Side-chain requirements of a minibinder against holo-[acyl-carrier-protein] synthase

The site on bacterial holo-[acyl-carrier-protein] synthase poses a problem of mixed chemistry. Its helices, strands and loops set aromatic and aliphatic side chains close to arginines and carboxylates, so a binder has to cover nonpolar surface while accommodating charged groups that are costly to remove from water.

The target sequence is: MKITGLGTDIVEVERIAEFAKNSAALERVFSKTELEYCLNKKNKYEHLAVRFAAKEAVYKALPFGGVALKDIEVSNLSDGSPQVTVNDKRAETFKINISLSHTKNYATAVALVTEYEDNK

The starting binder, 81 residues long, is: SLLEKRFEELYKFVVENYEKKSKEDLRNKAFEFVEQRMQEPGMFDTYYFLDMMTFVGDFDFENASLDEIKDFLYDLYKKLQ

Predicted starting complex, target first:
Amino acid sequence: MKITGLGTDIVEVERIAEFAKNSAALERVFSKTELEYCLNKKNKYEHLAVRFAAKEAVYKALPFGGVALKDIEVSNLSDGSPQVTVNDKRAETFKINISLSHTKNYATAVALVTEYEDNK
Amino acid sequence: SLLEKRFEELYKFVVENYEKKSKEDLRNKAFEFVEQRMQEPGMFDTYYFLDMMTFVGDFDFENASLDEIKDFLYDLYKKLQ
């Protein structure tokens, strides 16, 4: 397994809360599924902020550009653990792992992009 | 420049489609313009991205005349230089 990228990001929860006041801009960054999940949560802006940090971390870690943040989709497994799906065919050969953390004031994410090594 | 070429394409799209496309479609093209700029090497900045996306989202495409949209597009272009 070969590491091809590592990304990190940190964002203020309050800045995301302010951004979220504009529904058109919010819907451009987050998928409908992400918004449905986050806006139903008690601490909705913390959930949005960690997803934004995750999207940015993944974007920085990818070995290619031109991926819209909306297409870097963050979801939760049944046990609550986060996962990411990148809606771009170029991502199909990579495994992407994320780790998220937040306080009420800050959200941060780390993204690790790995690829299976060829026998050469 | 790449920014200038994309601006010319955005401007042309808006003028040609002002009466044919929804105002949402016009706004989405402006969002795309911002996104493409921020994806260029060395242009990335998280809070600048959020500011520029808010700028596009705040503009009242729904009630704007074509002339007002043209003025907005020039303002957007200027901010992204």
């Amino acid at each position: 397994m070969k590491i091809t990228g590592l990304g990190t990001d940190i964002v203020e929860v309050e800045r995301i809360a302010e951004f979220a006041k504009n529904s058109a801009a919010l819907e451009r960054v987050f998928s409908k599924t992400e918004l449905e999940y986050c806006l139903n949560k008690k601490n909705k802006y913390e959930h949005l902020a960690v997803r934004f940090a995750a999207k940015e971390a993944v974007y920085k870690a990818l070995p290619f550009g031109g991926v819209a943040l909306k297409d870097i989709e963050v979801s939760n497994l049944s046990d609550g653990s986060p996962q990411v799906t990148v809606n771009d065919k170029r991502a199909e050969t990579f495994k992407i792992n994320i780790s998220l953390s937040h306080t009420k004031n800050y959200a941060t994410a780390v993204a690790l992009v790995t690829e299976y090594e060829d026998n050469k | 420049s790449l920014l200038e070429k994309r601006f010319e394409e955005l401007y042309k799209f808006v003028v040609e489609n002002y009466e044919k496309k929804s105002k949402e479609d016009l706004r989405n093209k402006a969002f795309e313009f911002v996104e493409q700029r921020m994806q260029e090497p060395g242009m990335f900045d998280t809070y600048y991205f959020l500011d520029m996306m808010t700028f596009v989202g705040d503009f009242d495409f729904e009630n704007a005349s074509l002339d007002e949209i043209k003025d907005f597009l020039y303002d957007l272009y200027k901010k992204l230089q």

All structures and outcomes here are model predictions, and experiments could show different effects on binding. The binder meets the target through its second and third helices and the loop between them. Each variant is compared with the parent sequence, meaning the best design up to that point, and mutations are always in the binder.

The first variant has tyrosine in place of Glu35, a second-helix residue that lies against target Arg28 and forms a salt bridge with it. The calculation strongly disfavors this mutation. The tyrosine instead contacts target Ala68 and hydrogen-bonds to the backbone of target Leu69, while binder Thr46 gains a hydrogen bond to target Asp9. These additions apparently do not make up for the lost charge pair.

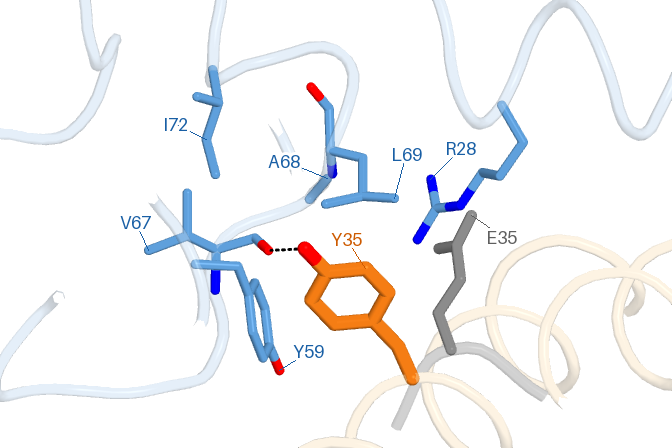
Tyrosine (orange) in place of Glu35 (gray), with target residues in blue, including Arg28, Ala68 and Leu69. Throughout, dashed lines are the polar contacts of just the one model drawn; the text goes by what most predictions agree on, which may be fewer bonds.

One helical turn away, tyrosine is tested in place of Phe31, whose ring rests on target Ala24, Ala25 and Arg28. This is predicted to be very harmful. The new ring keeps those neighbors and hydrogen-bonds to the Ala25 backbone. Binder Thr46 again reaches target Asp9, but binder Gln39 loses its hydrogen bond to the backbone of target Val67. The contacts do not clearly explain so large a penalty, although a hydroxyl may fit poorly on this small nonpolar patch.

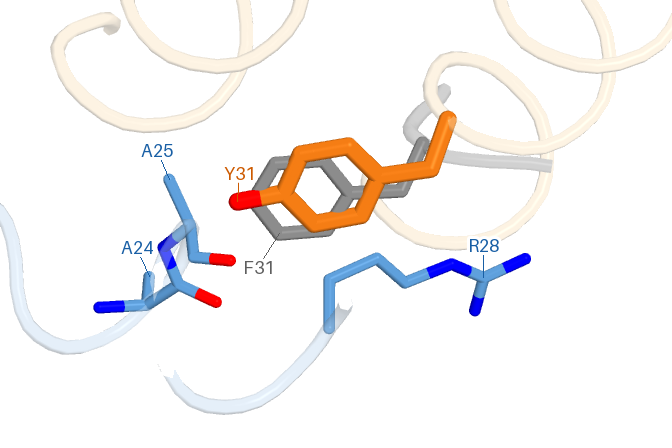
Tyrosine in place of Phe31, with target Ala24, Ala25 and Arg28.

In the third helix, a variant carries alanine in place of Leu50, which sits among target Arg15, Phe19 and Phe52. The mutation is disfavored by the calculation. Alanine reaches only Phe19, and binder Met53 loses contact with that same ring, though the bond from binder Thr46 to target Asp9 appears once more. A methyl group is probably too small to fill the space between the target's phenylalanines.

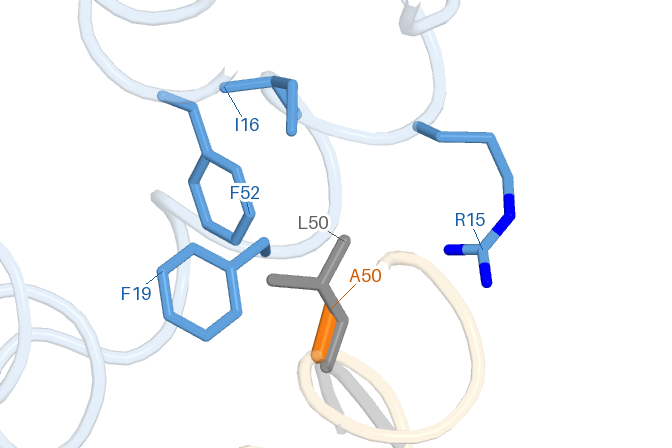
Alanine in place of Leu50, with target Arg15, Ile16, Phe19 and Phe52.

Further along that helix, leucine is introduced in place of Thr54, which only grazes target Phe19, Asn22 and Ala25. The calculation favors the change, and this variant becomes the parent sequence. Leu54 settles against Phe19 and Asn22, while binder Glu35 keeps its salt bridge to target Arg28 but no longer lies as closely against it. The longer nonpolar side chain likely covers aromatic surface that threonine hardly reaches, and leucine also suits a helix better.

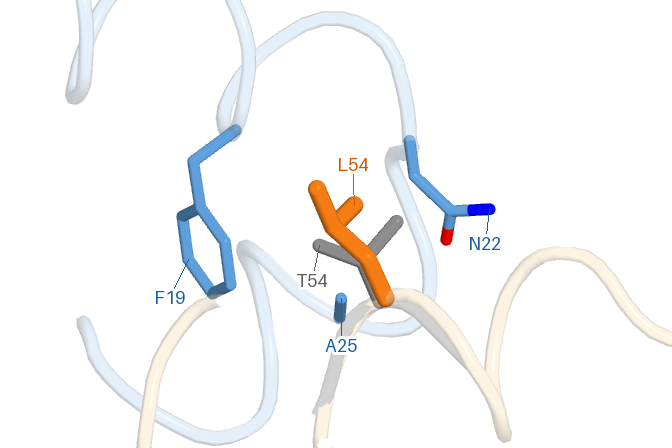
Leucine in place of Thr54, with target Phe19, Asn22 and Ala25.

The next variant combines glycine in place of Leu50 with glutamate in place of Asp51. In the current parent sequence, Leu50 contacts target Ile16, Phe19 and Phe52, and Asp51 forms a salt bridge with target Arg15. Together the mutations are predicted to be very harmful, and the binder shifts on the target. Glu51 keeps the salt bridge but comes near the like charge of target Glu56, to which the Gly50 backbone now hydrogen-bonds. Binder Leu54 picks up target Arg15, but binder Phe44, Thr46 and Tyr47 lose contacts with target Glu56, Phe52 and the Glu12 backbone, respectively. Lost nonpolar bulk would agree with the alanine result, though charge repulsion may also contribute.

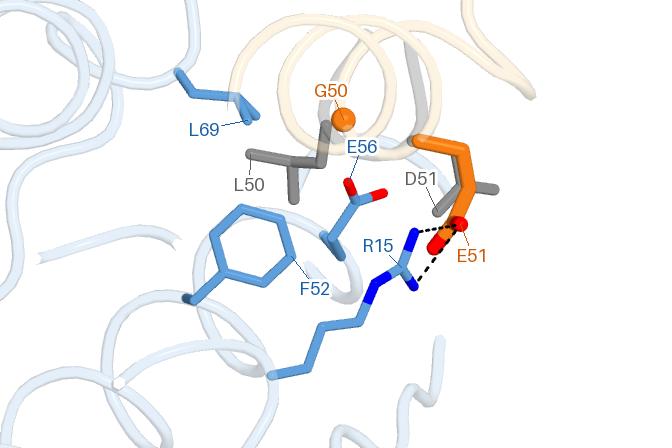
Glycine in place of Leu50 and glutamate in place of Asp51, with the old binder laid onto the new pose beside target Arg15, Phe52, Glu56 and Leu69.

Another pairing puts alanine in place of both Glu32, which only brushes target Arg28, and Glu35, the salt-bridge partner of that arginine. This variant is heavily disfavored by the calculation. Ala32 remains marginal, and Ala35 has no persistent contact with the target. Removing the negative charge around Arg28 is the likely cause, although the cost cannot be divided between the positions.

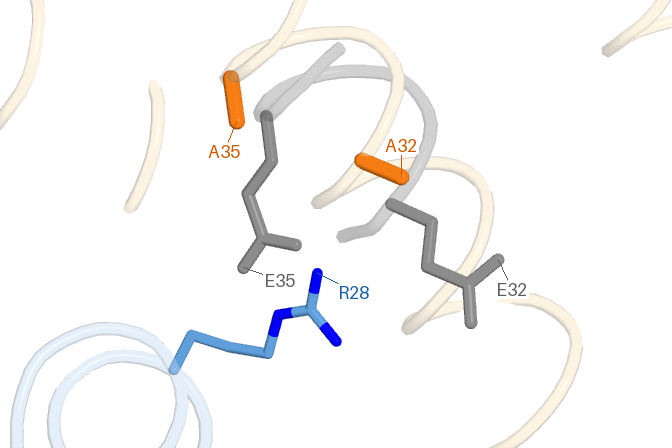
Alanine in place of Glu32 and Glu35, with target Arg28.

In the connecting loop, tyrosine is tested in place of Phe44, which leans on target Glu56. The mutation is predicted to be harmless but no improvement, so Phe44 stays. Tyrosine preserves the contact and adds a hydrogen bond to Glu56. That bond may merely replace ones that both groups would otherwise make with water.

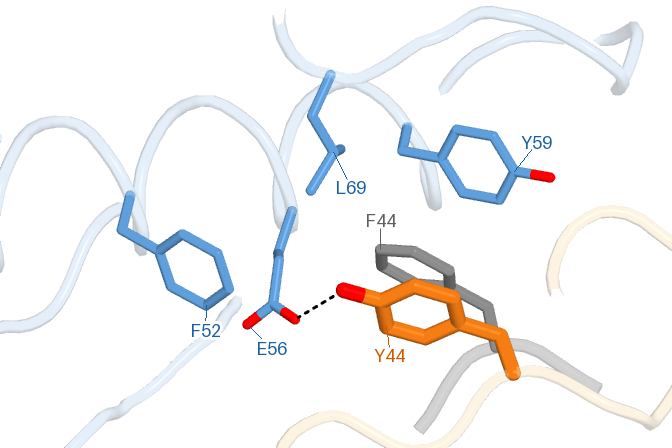
Tyrosine in place of Phe44, with target Phe52, Glu56, Tyr59 and Leu69.

Glutamine in place of Phe31 changes the residue that spans target Ala24, Ala25 and Arg28. By a wide margin, the calculation disfavors it. Glutamine holds on to Arg28 but leaves both alanines, and binder Glu35 gains a hydrogen bond to the backbone of target Leu69. A flexible polar side chain seems a poor substitute for a flat nonpolar ring on this surface.

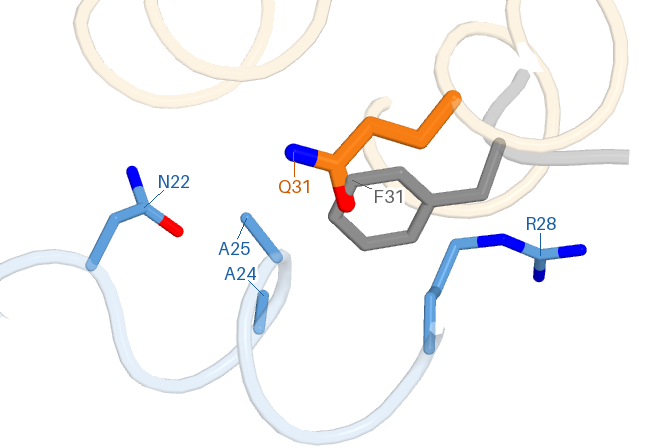
Glutamine in place of Phe31, with target Asn22, Ala24, Ala25 and Arg28.

A further variant has glutamate in place of Phe31, at the same patch, and leucine in place of Met38, which makes no lasting contact with the target. The combination is predicted to be severely harmful. The model cannot place this binder with confidence, so no new contacts can be assigned. Loss of the ring is a plausible cause given the other mutations at position 31, but an effect of Leu38 is not excluded.

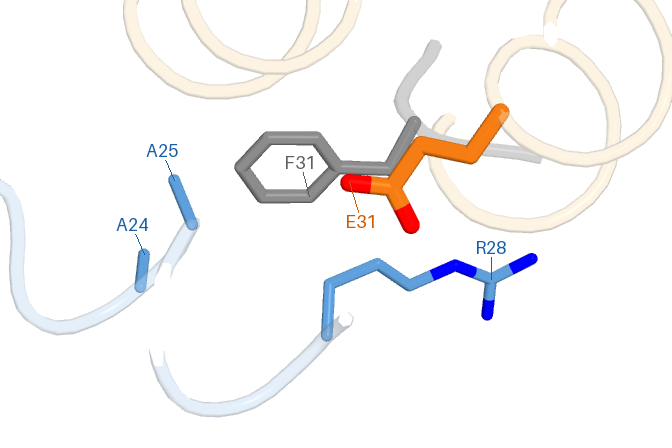
Glutamate in place of Phe31, with target Ala24, Ala25 and Arg28.

Aspartate in place of Glu35 is then paired with glycine in place of Asp58. The old residues form, respectively, a salt bridge with target Arg28 and a hydrogen bond with target Asn22. The calculation strongly disfavors this pair. Asp35 still bridges to Arg28, but Gly58 scarcely reaches Asn22, and binder Leu54 also loses contact with that asparagine. The loosening around Asn22 may explain the result, as may glycine's weak preference for helices or the shorter reach of Asp35.

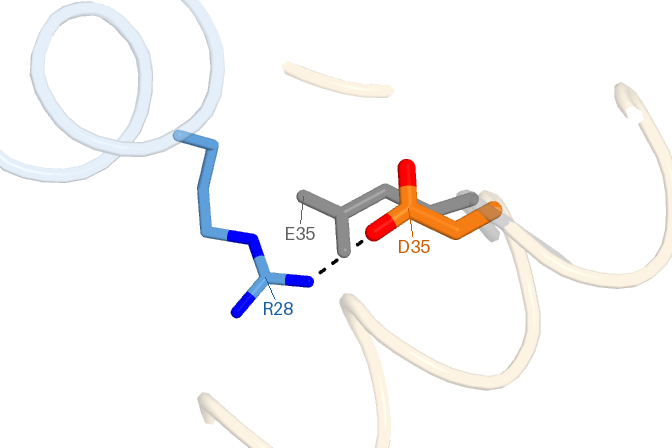
Aspartate in place of Glu35, with target Arg28.

Serine in place of Leu54 alters the side chain lying against target Phe19 and Asn22. This mutation is predicted to be harmful. Like the original threonine, serine makes only glancing contact with target Phe19, Asn22 and Ala25. The comparison of all three residues supports the inference that position 54 benefits from nonpolar reach.

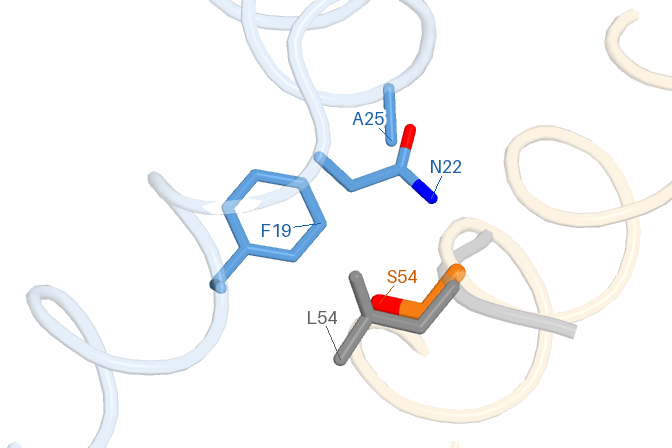
Serine in place of Leu54, with target Phe19, Asn22 and Ala25.

The loop is also tested with isoleucine in place of Met43, a residue without stable target contacts. The calculation is essentially indifferent, and the parent sequence is retained. Isoleucine does not engage the target either, which probably explains why the exchange matters so little.

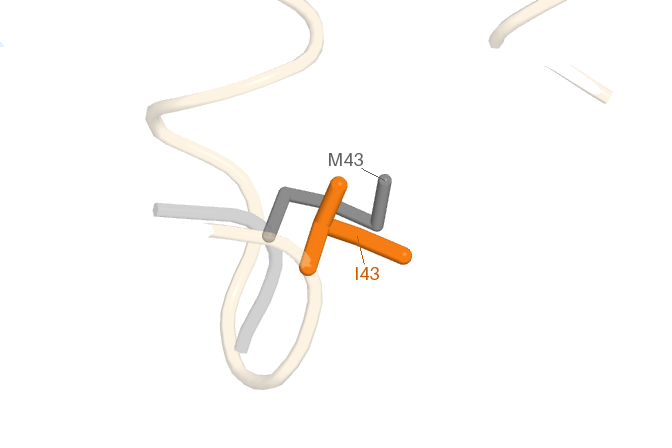
Isoleucine in place of Met43, with no target residue close enough to be drawn.

With valine in place of Phe31, a different nonpolar group faces target Ala24, Ala25 and Arg28. The predicted effect is very harmful, and the model finds no reliable placement for the binder. Nonpolar character alone appears insufficient here, perhaps because valine is too short to span the patch.

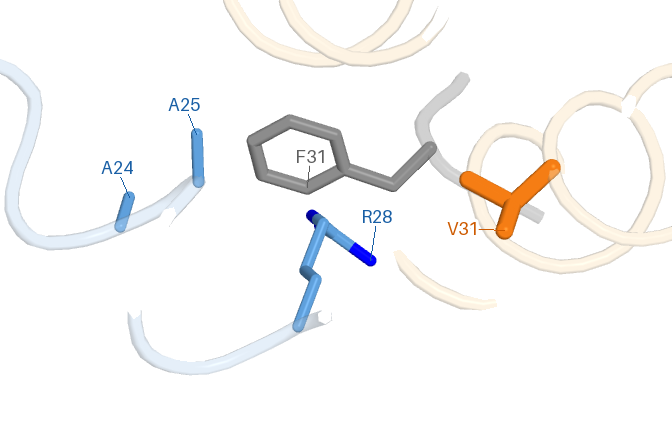
Valine in place of Phe31, with target Ala24, Ala25 and Arg28.

A third-helix variant carries tyrosine in place of Phe49 and alanine in place of Gly57. Phe49 nestles against target Val29, Phe52 and Leu69, and the Gly57 backbone hydrogen-bonds to target Asn22. These mutations are strongly disfavored by the calculation. Both new residues keep the old contacts, and Ala57 adds one with target Ala25, which binder Phe31 no longer touches. The added methyl may crowd Phe31, or the Tyr49 hydroxyl may be costly among nonpolar neighbors, and the variant does not separate these explanations.

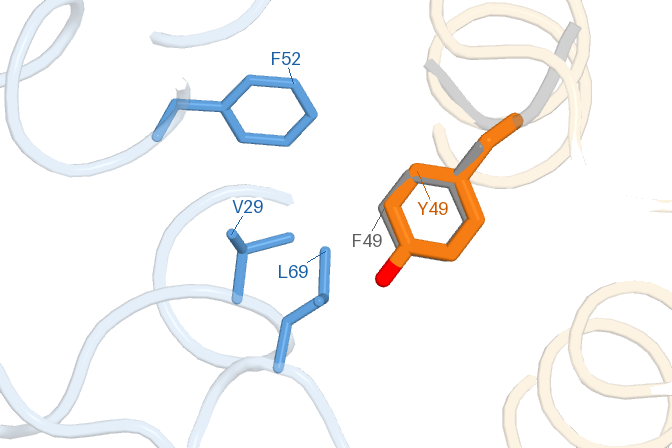
Tyrosine in place of Phe49, with target Val29, Phe52 and Leu69.

The following variant has aspartate in place of Glu32 and serine in place of Thr46. In the parent sequence, Glu32 is at the fringe of target Arg28, and Thr46 contacts target Val11 and Phe52. The pair is predicted to be helpful and is carried into the new parent sequence. Asp32 forms a salt bridge with Arg28, while Ser46 keeps Phe52, gives up Val11 and hydrogen-bonds to target Asp9. The shorter side chains may position their polar groups better. Neither can take sole credit, and a bond to Asp9 also occurs in earlier, disfavored variants.

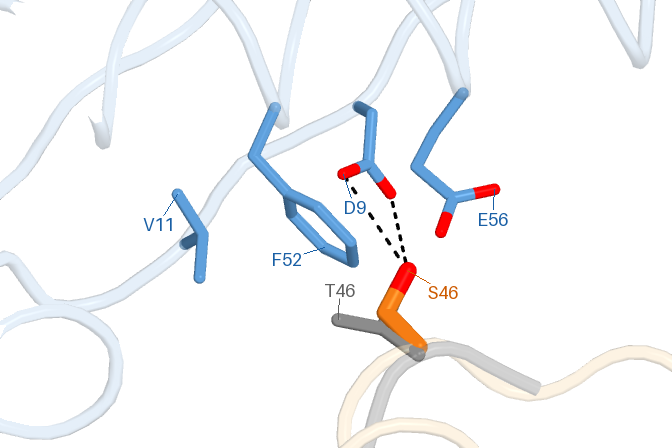
Serine in place of Thr46, with target Asp9, Val11, Phe52 and Glu56.

Glutamate in place of Asp32, which now bridges to target Arg28, is next combined with leucine in place of Phe49, the ring against target Val29, Phe52 and Leu69. The calculation disfavors the combination. Glu32 falls back to a marginal contact, and Leu49 retains only Leu69. Binder Phe44 and Ser46 gain contacts with target Tyr59 and Glu56, respectively, but binder Tyr47 loses its side-chain interactions with target Glu12, and binder Leu50 leaves target Ile16. Both the missing salt bridge and the less complete nonpolar packing could account for the decline.

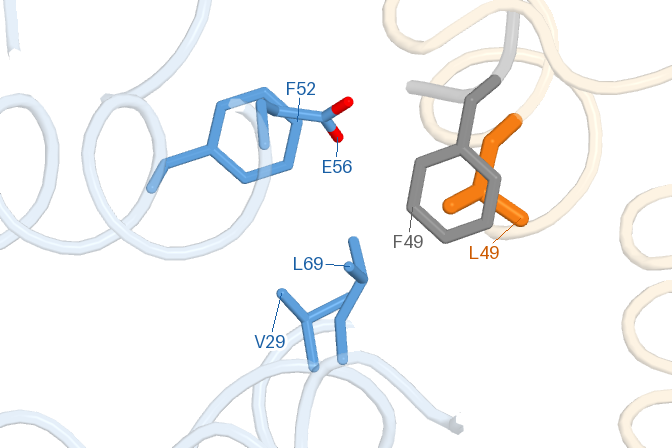
Leucine in place of Phe49, with target Val29, Phe52, Glu56 and Leu69.

In the second helix, serine is tested in place of Gln39, which lies on target Tyr59 and Gly66. The mutation is predicted to be harmless, with no clear gain, and is not kept. Ser39 gives up that packing and makes a backbone hydrogen bond to Tyr59. Either the two interactions are of similar value or this position contributes little.

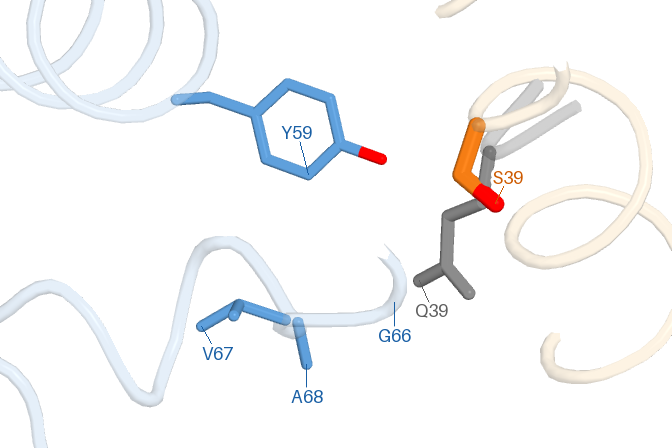
Serine in place of Gln39, with target Tyr59, Gly66, Val67 and Ala68.

Isoleucine in place of Phe31 offers another side chain to the surface formed by target Ala24, Ala25 and Arg28. It is sharply disfavored by the calculation. Isoleucine keeps Ala25 and Arg28 but misses Ala24. Binder Ser46 gains contact with target Glu56, whereas binder Tyr47 loses target Val11 and the Glu12 backbone, and binder Gly57 loses its bond to target Asn22. These scattered changes suggest that the phenyl ring helps to seat the whole binder.

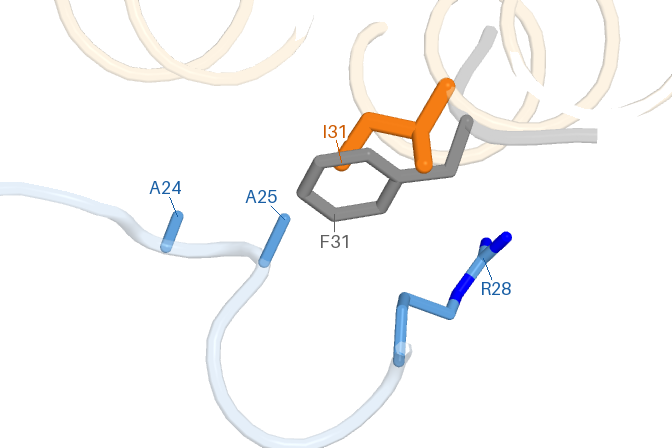
Isoleucine in place of Phe31, with target Ala24, Ala25 and Arg28.

Aspartate is also tested in place of binder Asn28, a second-helix residue that hydrogen-bonds to target Arg28. The calculation shows no clear preference, so the asparagine remains. The hydrogen bond becomes a salt bridge, but with binder Asp32 and Glu35 already paired to that arginine, another negative charge probably has little to add.

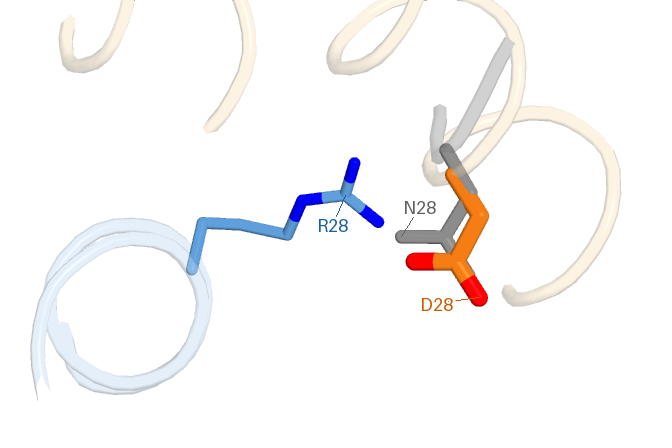
Aspartate in place of binder Asn28, with target Arg28.

The best design overall has leucine in place of Thr54, aspartate in place of Glu32 and serine in place of Thr46. The calculation strongly favors it over the starting binder and predicts its interface with confidence.

Its sequence is: SLLEKRFEELYKFVVENYEKKSKEDLRNKAFDFVEQRMQEPGMFDSYYFLDMMLFVGDFDFENASLDEIKDFLYDLYKKLQ

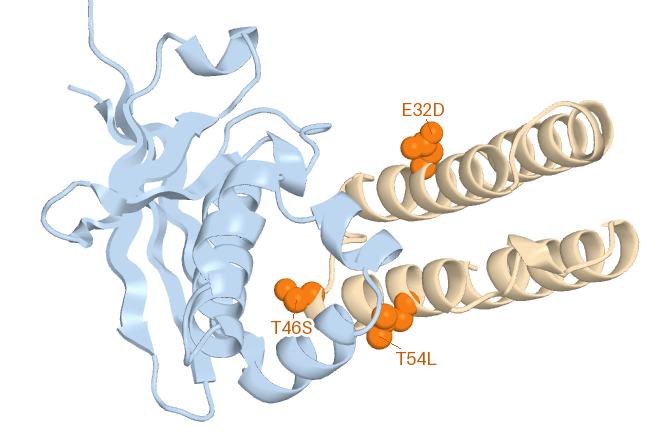
The whole final complex, with the target in pale blue, the binder in pale orange and the side chains that differ from the start as orange spheres.

For this target, the predictions favor a nonpolar center held by well-placed polar groups. Binder position 31 calls for phenylalanine over target Ala24, Ala25 and Arg28, since every replacement tried, even tyrosine, is strongly disfavored. Leucines at binder positions 50 and 54 cover target Phe19 and its neighbors, and smaller residues are best avoided at both. Binder Phe49 against target Val29, Phe52 and Leu69 also appears worth keeping, as do binder Gly57 and Asp58 at target Asn22, although these are tested only in paired mutations.

Among the polar contacts, the predictions favor binder Asp32 and Glu35 around target Arg28, together with binder Ser46 near target Asp9. Binder Tyr47 at target Glu12, Asp51 at target Arg15 and Met53 at target Phe19 complete the modeled interface, but their individual value is untested. Binder positions 28, 39, 43 and 44 tolerate the mutations tried. The main things to avoid are stripping the carboxylates from around target Arg28, shrinking the central nonpolar side chains, and giving up either for an extra hydrogen bond, which alone does not ensure better predicted binding.